# Antibody variants against an HxlR family transcriptional regulator

The target is an HxlR family transcriptional regulator from Pseudomonadota: MEPGSIDTDWREDCAPRRTMEIFATKWTSMILHTLHAQHGGAARNGVLLRSLPGISKKMLVQTLREMEDSGLIDRHVESTVPPAVEYSLTPLGRRFVDLVETVYAWGRANADALDQLQARATSRRNR

The starting antibody Fv, numbered sequentially along each chain: VH: EVQLVESGGGLVQPGGSLRLSCAASGFDISKEFIHWVRQAPGKGLEWLGEIVPDMLLYDYADSVKGRFTISADTSKNTAYLQMNSLRAEDTAVYYCARYNDETDTSALAYWGQGTLVTVSS VL: DIQMTQSPSSLSASVGDRVTITCRASQDIYKNLAWYQQKPGKAPKLLIYSSDKLESGVPSRFSGSGSGTDFTLTISSLQPEDFATYYCQQYYSDVSTFGQGTKVEIK

Here is the predicted structure of the unmutated complex.
């Protein structure tokens, strides 16, 4: 293996770039994590809303639709009274949870570096 | 292009029922938050509830919970407010309203003209 | 439910005056606040969303500020068409609520 080799054949629509799109918004990765870590892989949208402080109802609905369209979650209509919608992780969604957990683990292990980045950004805005 | 038109208001006796319609044009209501808001004569605005038809999401203000029901017929692109057990204090102009897509918020950018409901013996 | 308290309930002002209206939420709503203008016989008109963002087509003399529980609508130089009733609304919780309104009248 040539450790100094740089891949110069990237494209806008390549697998690494598509993978990073799950972090394009704050909420996609947080919903994946929340479904997995707090709800055993499935939850109603009302439960998700209460599990995600600061998310608006509109943002949750928009994000869930995008995640369903992307194949990360499945939508099910429950036969309760009144009827309710439940979302569950797909097999693809569970694979992306593994990625999210890896990024979160890196974040915890590198909290000092992240604090330093935030301190530098704050100092520049205040100058 | 986004338009909301309320209809079905009128005079009704206390204890009666009435169904209001909110006909939408310029968008598909099945995926949207449609809100109902009322205003009693000389009074402020009161949010009543909302629906997102394809999400089966319904929320109601405590003041009307159990008496009012919001529904939609997506084939007619129309939301409804079913009002039961009407009281004199339900006399108001009733509006339906919708957010602006471009804001990513539930702030109500589009409103109908309103329809008057009078509850009187 | 989250209660929204506006202050003042009414005020009198002259054209050109700076007008400030406040709205207080009973709990943290972050920036999930809107301001509306309503003239008699008309539906409300959205002025400000997300606490401080101006809706398209609204004159720049209107501005909003605040986060958490305390919010302000400011009209920097009152115009004749600004005499109306103003409402705040929180859209953070499942049940949305409006303030009681502030009537701005000509002095």

All structures and binding changes here are computer predictions, not laboratory measurements.

## Variant 1

How does heavy-chain M55E/N100S/S106D compare with the start?

Predicted binding is stronger, making this the running best. In CDR-H2, Glu55 keeps methionine's packing against target Val61 and Tyr87 and adds hydrogen bonds to Asn45 and Tyr87. In CDR-H3, Ser100 and Thr103 gain backbone hydrogen bonds to target Lys58. Asp106 bonds to the backbone of target Lys57 and Lys58, plausibly because a carboxylate suits the exposed amides at a helix start. These gains apparently outweigh heavy-chain Asp54's lost salt bridge to target Arg65, though no mutation can be credited alone.

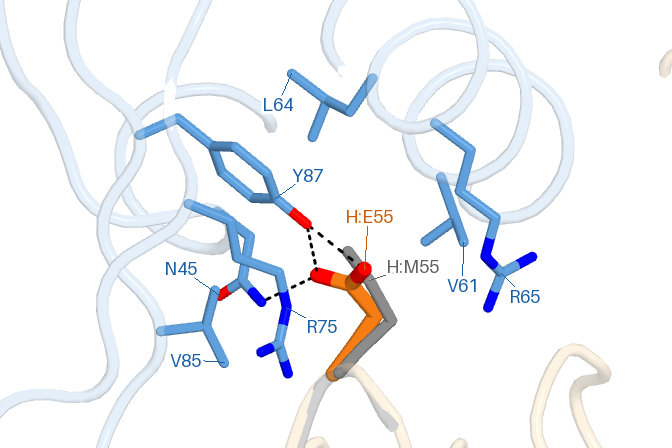
Heavy-chain M55E (old side chain gray, new orange) is shown with target residues in blue, including Asn45, Val61 and Tyr87. The close-ups each come from a single predicted structure, whose polar contacts are dashed; the description keeps to bonds found in a majority of the models.

## Variant 2

What follows from heavy-chain L56I/D104E with light-chain D94Y?

The combination is predicted to be severely damaging. In the running best, heavy-chain Leu56 rests on target Pro83 and Val85, heavy-chain Asp104 contacts target Ser56 and Met59, and light-chain Asp94 in CDR-L3 bonds to target Lys57. The variant yields no reliable binding arrangement, so contacts cannot identify the cause.

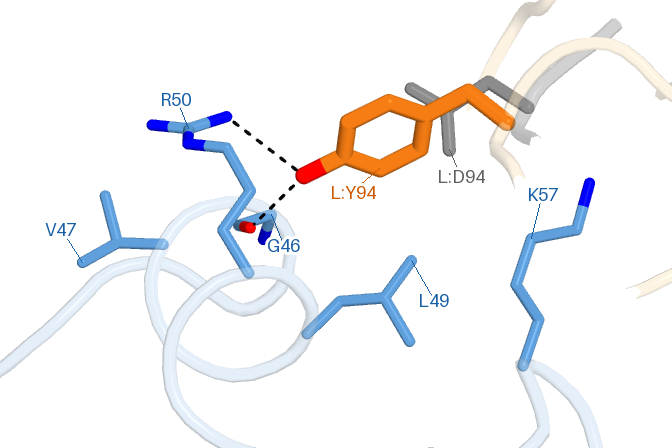
Light-chain D94Y is shown with target Leu49, Arg50 and Lys57.

## Variant 3

What about heavy-chain D104V/D106Y with light-chain D94L?

Predicted binding is far weaker, and the model cannot place the antibody with confidence. All three replaced aspartates lie by the target's Ser56–Met59 stretch. Removing so much negative charge near its two lysines is a plausible cause.

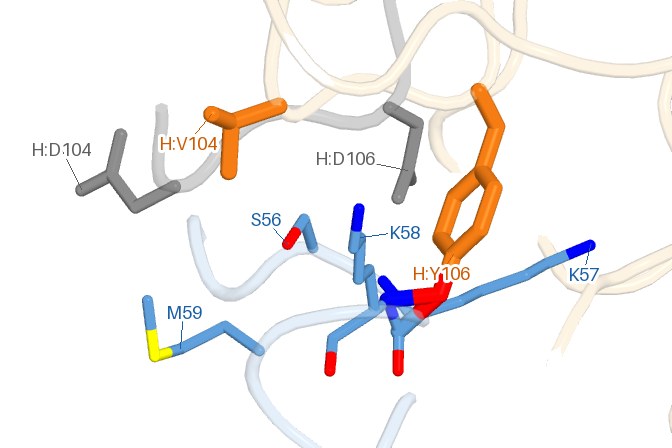
Heavy-chain D106Y and D104V are shown with target Ser56 through Met59.

## Variant 4

How does heavy-chain L57F/S100E/T103V fare?

It is predicted to impair binding. Phe57 keeps leucine's contact with target Asn45 and also reaches Val61. Glu100 and Val103 retain their backbone bonds to target Lys58. Heavy-chain Asp59 even gains a salt bridge to target Lys57, so the contacts do not explain the decline.

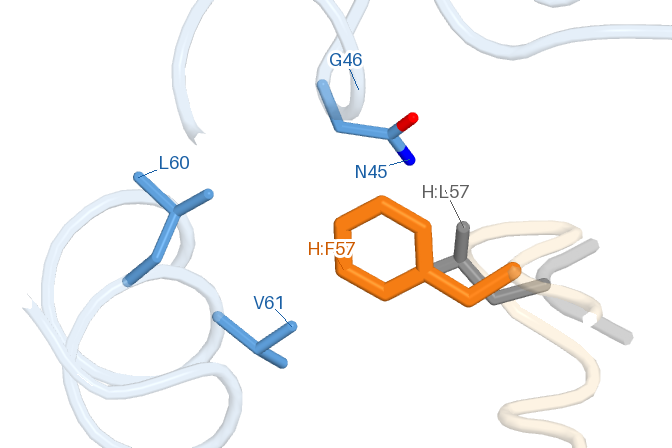
Heavy-chain L57F is shown with target Asn45 and Val61.

## Variant 5

What does heavy-chain V52L/T105S do?

The pair is predicted to be beneficial and joins the running best. Val52 only grazes target Arg65, whereas the longer Leu52 packs against target Val61, a likely hydrophobic gain. Position 105 stays marginal to target Ser56 and Lys58. Elsewhere, light-chain Tyr30 gains contact with target Pro53, while heavy-chain Glu55 loses its backbone bond to target Asn45.

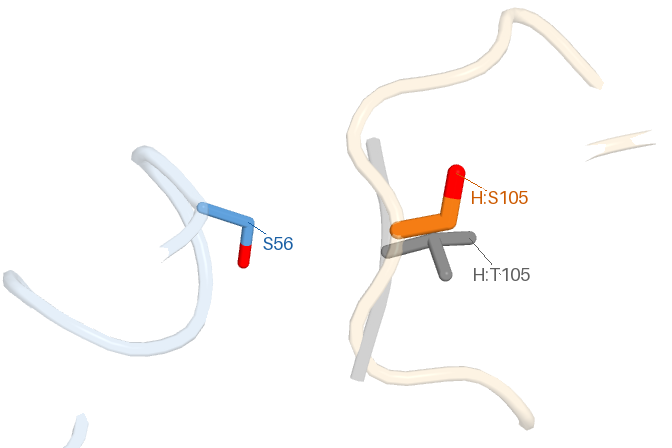
Heavy-chain T105S is shown with target Ser56.

## Variant 6

Where does heavy-chain L57H/D104F rank?

It is inferior by the score. His57 gives up leucine's packing on target Asn45. Phe104 still touches target Met59 but lacks aspartate's charge and its backbone bond to target Ser56. Light-chain Tyr30 also leaves target Pro53. Any of these losses could contribute.

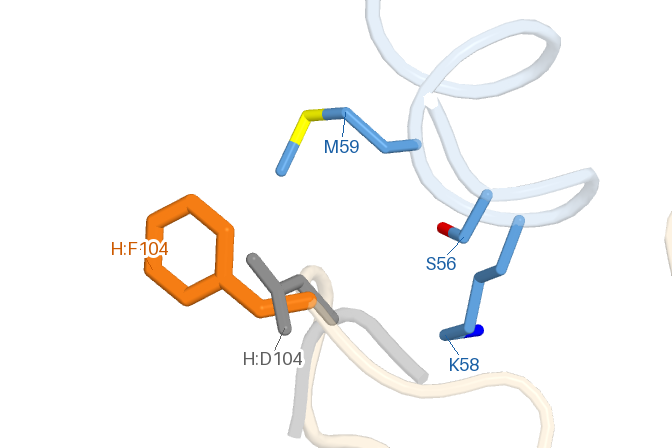
Heavy-chain D104F is shown with target Ser56, Lys58 and Met59.

## Variant 7

What is the effect of heavy-chain P53L with light-chain S93G?

Binding is predicted to improve, and both mutations are carried forward. Heavy-chain position 53 has no consistent target contact before or after, and light-chain position 93 only brushes target Lys57. Contacts offer no explanation, although replacing proline and introducing glycine might let the loops settle differently.

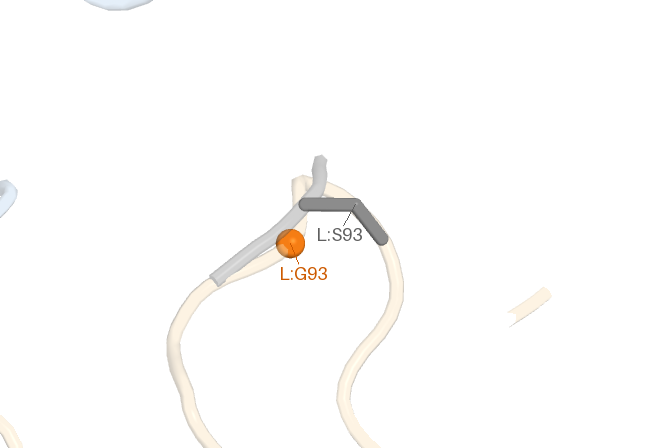
Light-chain S93G is shown, with no target residue close enough to draw.

## Variant 8

How does heavy-chain L52F/D101G/D104L perform?

It is predicted to be strongly deleterious. Phe52 still packs on target Val61, and Leu104 keeps aspartate's contacts with target Ser56 and Met59. However, Gly101 loses the backbone bond to target Lys58, as do heavy-chain Ser100 and Thr103. Removing two acids and adding a flexible glycine may loosen CDR-H3 around this lysine.

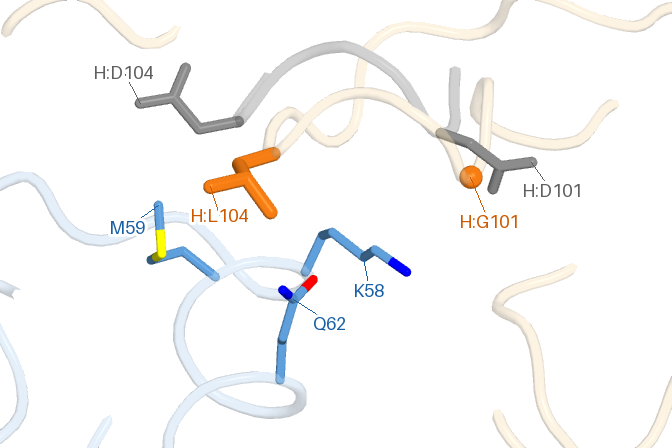
Heavy-chain D104L and D101G are shown with target Lys58, Met59 and Gln62.

## Variant 9

What happens with heavy-chain S100K/D106E?

Predicted binding is weaker. Lys100 keeps the backbone bond to target Lys58 but brings positive charge near it. Glu106 preserves aspartate's hydrogen bonds, yet its packing shifts from target Ser56 and Lys57 to Lys58. Heavy-chain Asp101 and Asp104 lose backbone bonds to the target, suggesting that the longer side chains disturb the loop's fit.

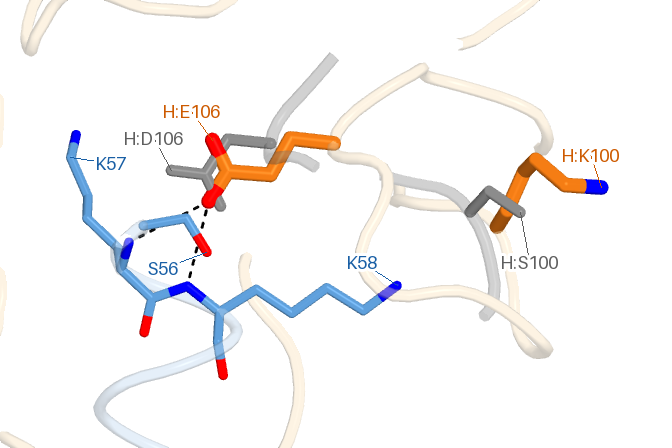
Heavy-chain D106E and S100K are shown with target Ser56, Lys57 and Lys58.

## Variant 10

What comes of heavy-chain E55R/D106V with light-chain D94H?

The set is predicted to impair binding greatly. Arg55 keeps the hydrogen bond to target Tyr87 and forms a salt bridge with target Glu68, but it sits against the target's Arg65 and Arg75, where repulsion is likely. Val106 cannot make aspartate's bonds to the backbone of target Lys57 and Lys58. Light-chain His94 retains its backbone bond to target Lys57, so the heavy-chain changes are the clearer suspects.

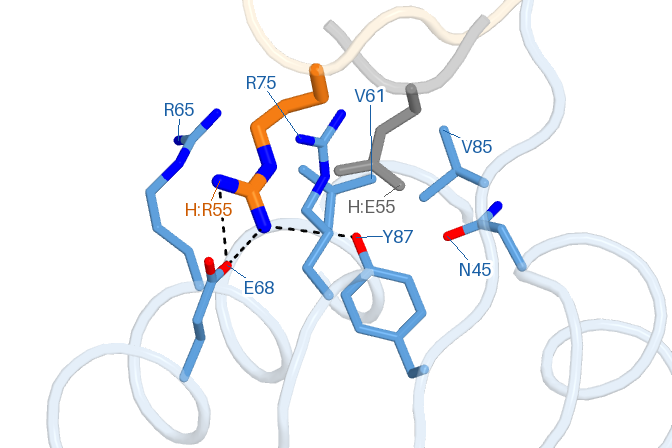
Heavy-chain E55R is shown with target Arg65, Glu68, Arg75 and Tyr87.

## Variant 11

How does heavy-chain F33K/L56I compare?

It is far inferior by the score. In CDR-H1, Lys33 replaces an aromatic ring against target Lys57, pairing like charges, and heavy-chain Glu50 stops packing on that lysine. Ile56 keeps target Pro83 and Val85 but loses Ala84. L56I also appears in variant 2, which casts suspicion on it without isolating it.

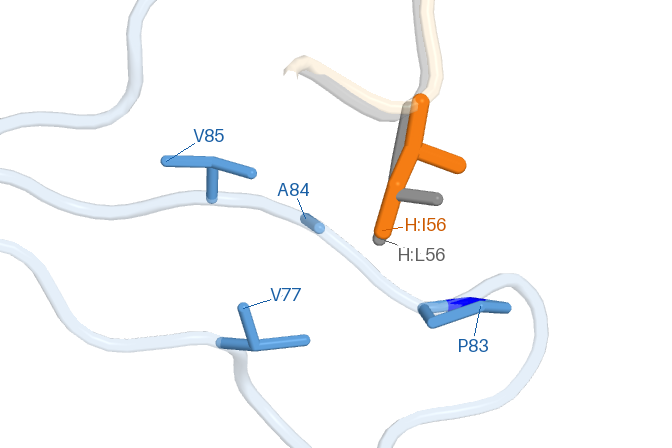
Heavy-chain L56I is shown with target Val77, Pro83, Ala84 and Val85.

## Variant 12

What results from heavy-chain D101N/E102G with light-chain G93S?

The changes are predicted to be damaging. Asn101 loses aspartate's backbone bond to target Lys58, which position 102 only skims either way. Light-chain Ser93 loses glycine's faint contact with target Lys57, and heavy-chain Asp104 leaves target Met59. Losing two negative charges near the target's lysines may weaken the attraction.

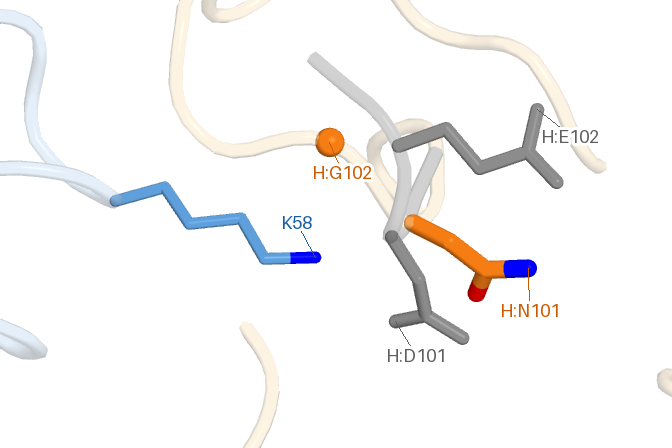
Heavy-chain D101N and E102G are shown with target Lys58.

## Variant 13

Where does heavy-chain L56A/D101E/D106T stand?

Predicted binding is much weaker. The small Ala56 reaches only target Pro83, abandoning Ala84 and Val85. Glu101 loses the backbone bond to target Lys58 despite keeping its charge, so side-chain length may matter there. Thr106 packs on target Lys58 without aspartate's hydrogen bonds. All three losses could contribute.

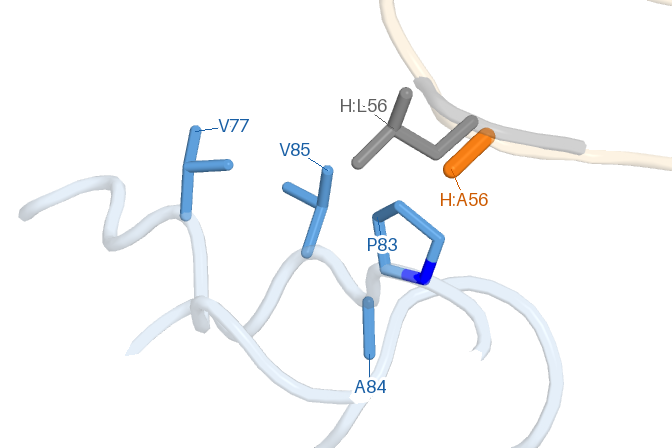
Heavy-chain L56A is shown with target Val77, Pro83, Ala84 and Val85.

## Variant 14

What does heavy-chain L57T/Y99D/D106Y change?

It is predicted to be deleterious. Asp99 adds a salt bridge to target Lys58, where tyrosine only packs. However, Tyr106 loses aspartate's hydrogen bonds, heavy-chain residues 101, 103 and 104 lose their backbone bonds to the target, and Thr57 scarcely reaches target Asn45. The new ion pair apparently cannot offset these losses.

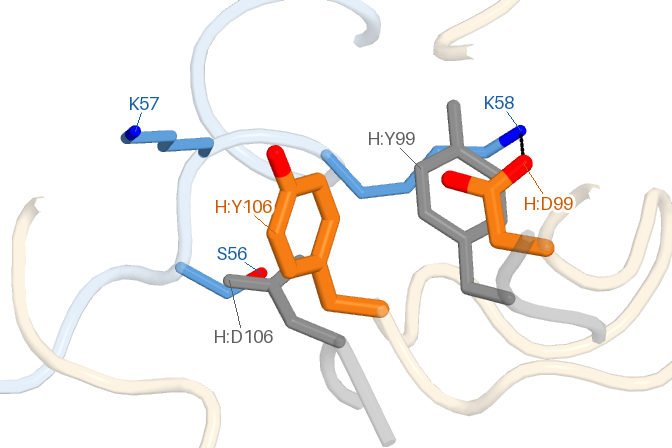
Heavy-chain D106Y and Y99D are shown with target Ser56, Lys57 and Lys58.

## Variant 15

How does heavy-chain L57I/D104E with light-chain D94E fare?

It is predicted to be advantageous and becomes the running best. Heavy-chain Ile57 keeps the packing on target Asn45, and Glu104 keeps the contacts with target Ser56 and Met59. Light-chain Glu94 trades a backbone bond to target Lys57 for packing on Leu49 and a salt bridge with Arg50, so its extra reach is the likeliest gain. D104E is evidently tolerated here, pointing suspicion in variant 2 toward its companions.

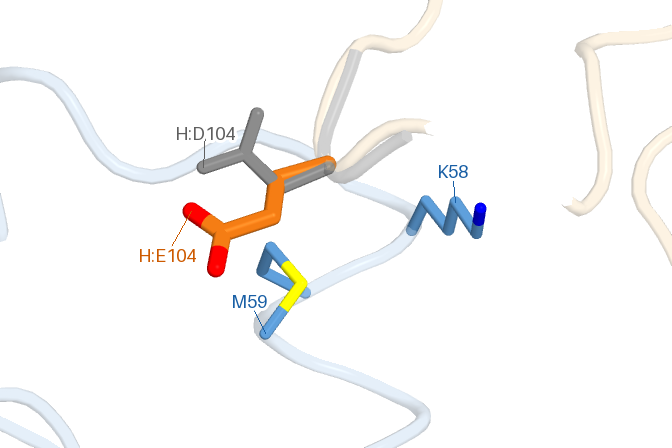
Heavy-chain D104E is shown with target Lys58 and Met59.

## What this target wants

Variant 15 is the overall best, with predicted binding far stronger than the start. It carries heavy-chain V52L/P53L/M55E/L57I/N100S/D104E/T105S/S106D and light-chain S93G/D94E.

Its sequence is: VH: EVQLVESGGGLVQPGGSLRLSCAASGFDISKEFIHWVRQAPGKGLEWLGEILLDELIYDYADSVKGRFTISADTSKNTAYLQMNSLRAEDTAVYYCARYSDETESDALAYWGQGTLVTVSS VL: DIQMTQSPSSLSASVGDRVTITCRASQDIYKNLAWYQQKPGKAPKLLIYSSDKLESGVPSRFSGSGSGTDFTLTISSLQPEDFATYYCQQYYGEVSTFGQGTKVEIK

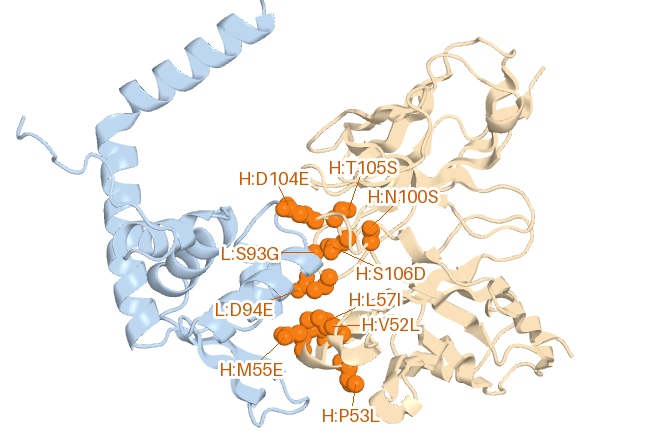
The final complex is shown with the target pale blue, the binder pale orange and side chains differing from the start as orange spheres.

The predictions favor an acidic CDR-H3 around target Ser56–Met59: aspartate at heavy-chain 101 and 106, either acid at 104, and serine at 100, with Tyr99 against target Lys58. Heavy-chain Phe33 and Glu50 meet target Lys57. Glutamate suits heavy-chain 55, by target Arg75 and Tyr87, and light-chain 94, by target Arg50.

For packing, they favor aliphatic heavy-chain residues: Leu52 on target Val61, Leu56 on target Pro83–Val85, and leucine or isoleucine at 57 on target Asn45.

They disfavor positive charge at heavy-chain 33, 55 and 100, replacing heavy-chain Leu56, Asp101 or Asp106, and removing the acid at heavy-chain 104 or light-chain 94. Every variant combines mutations, so each preference remains an inference.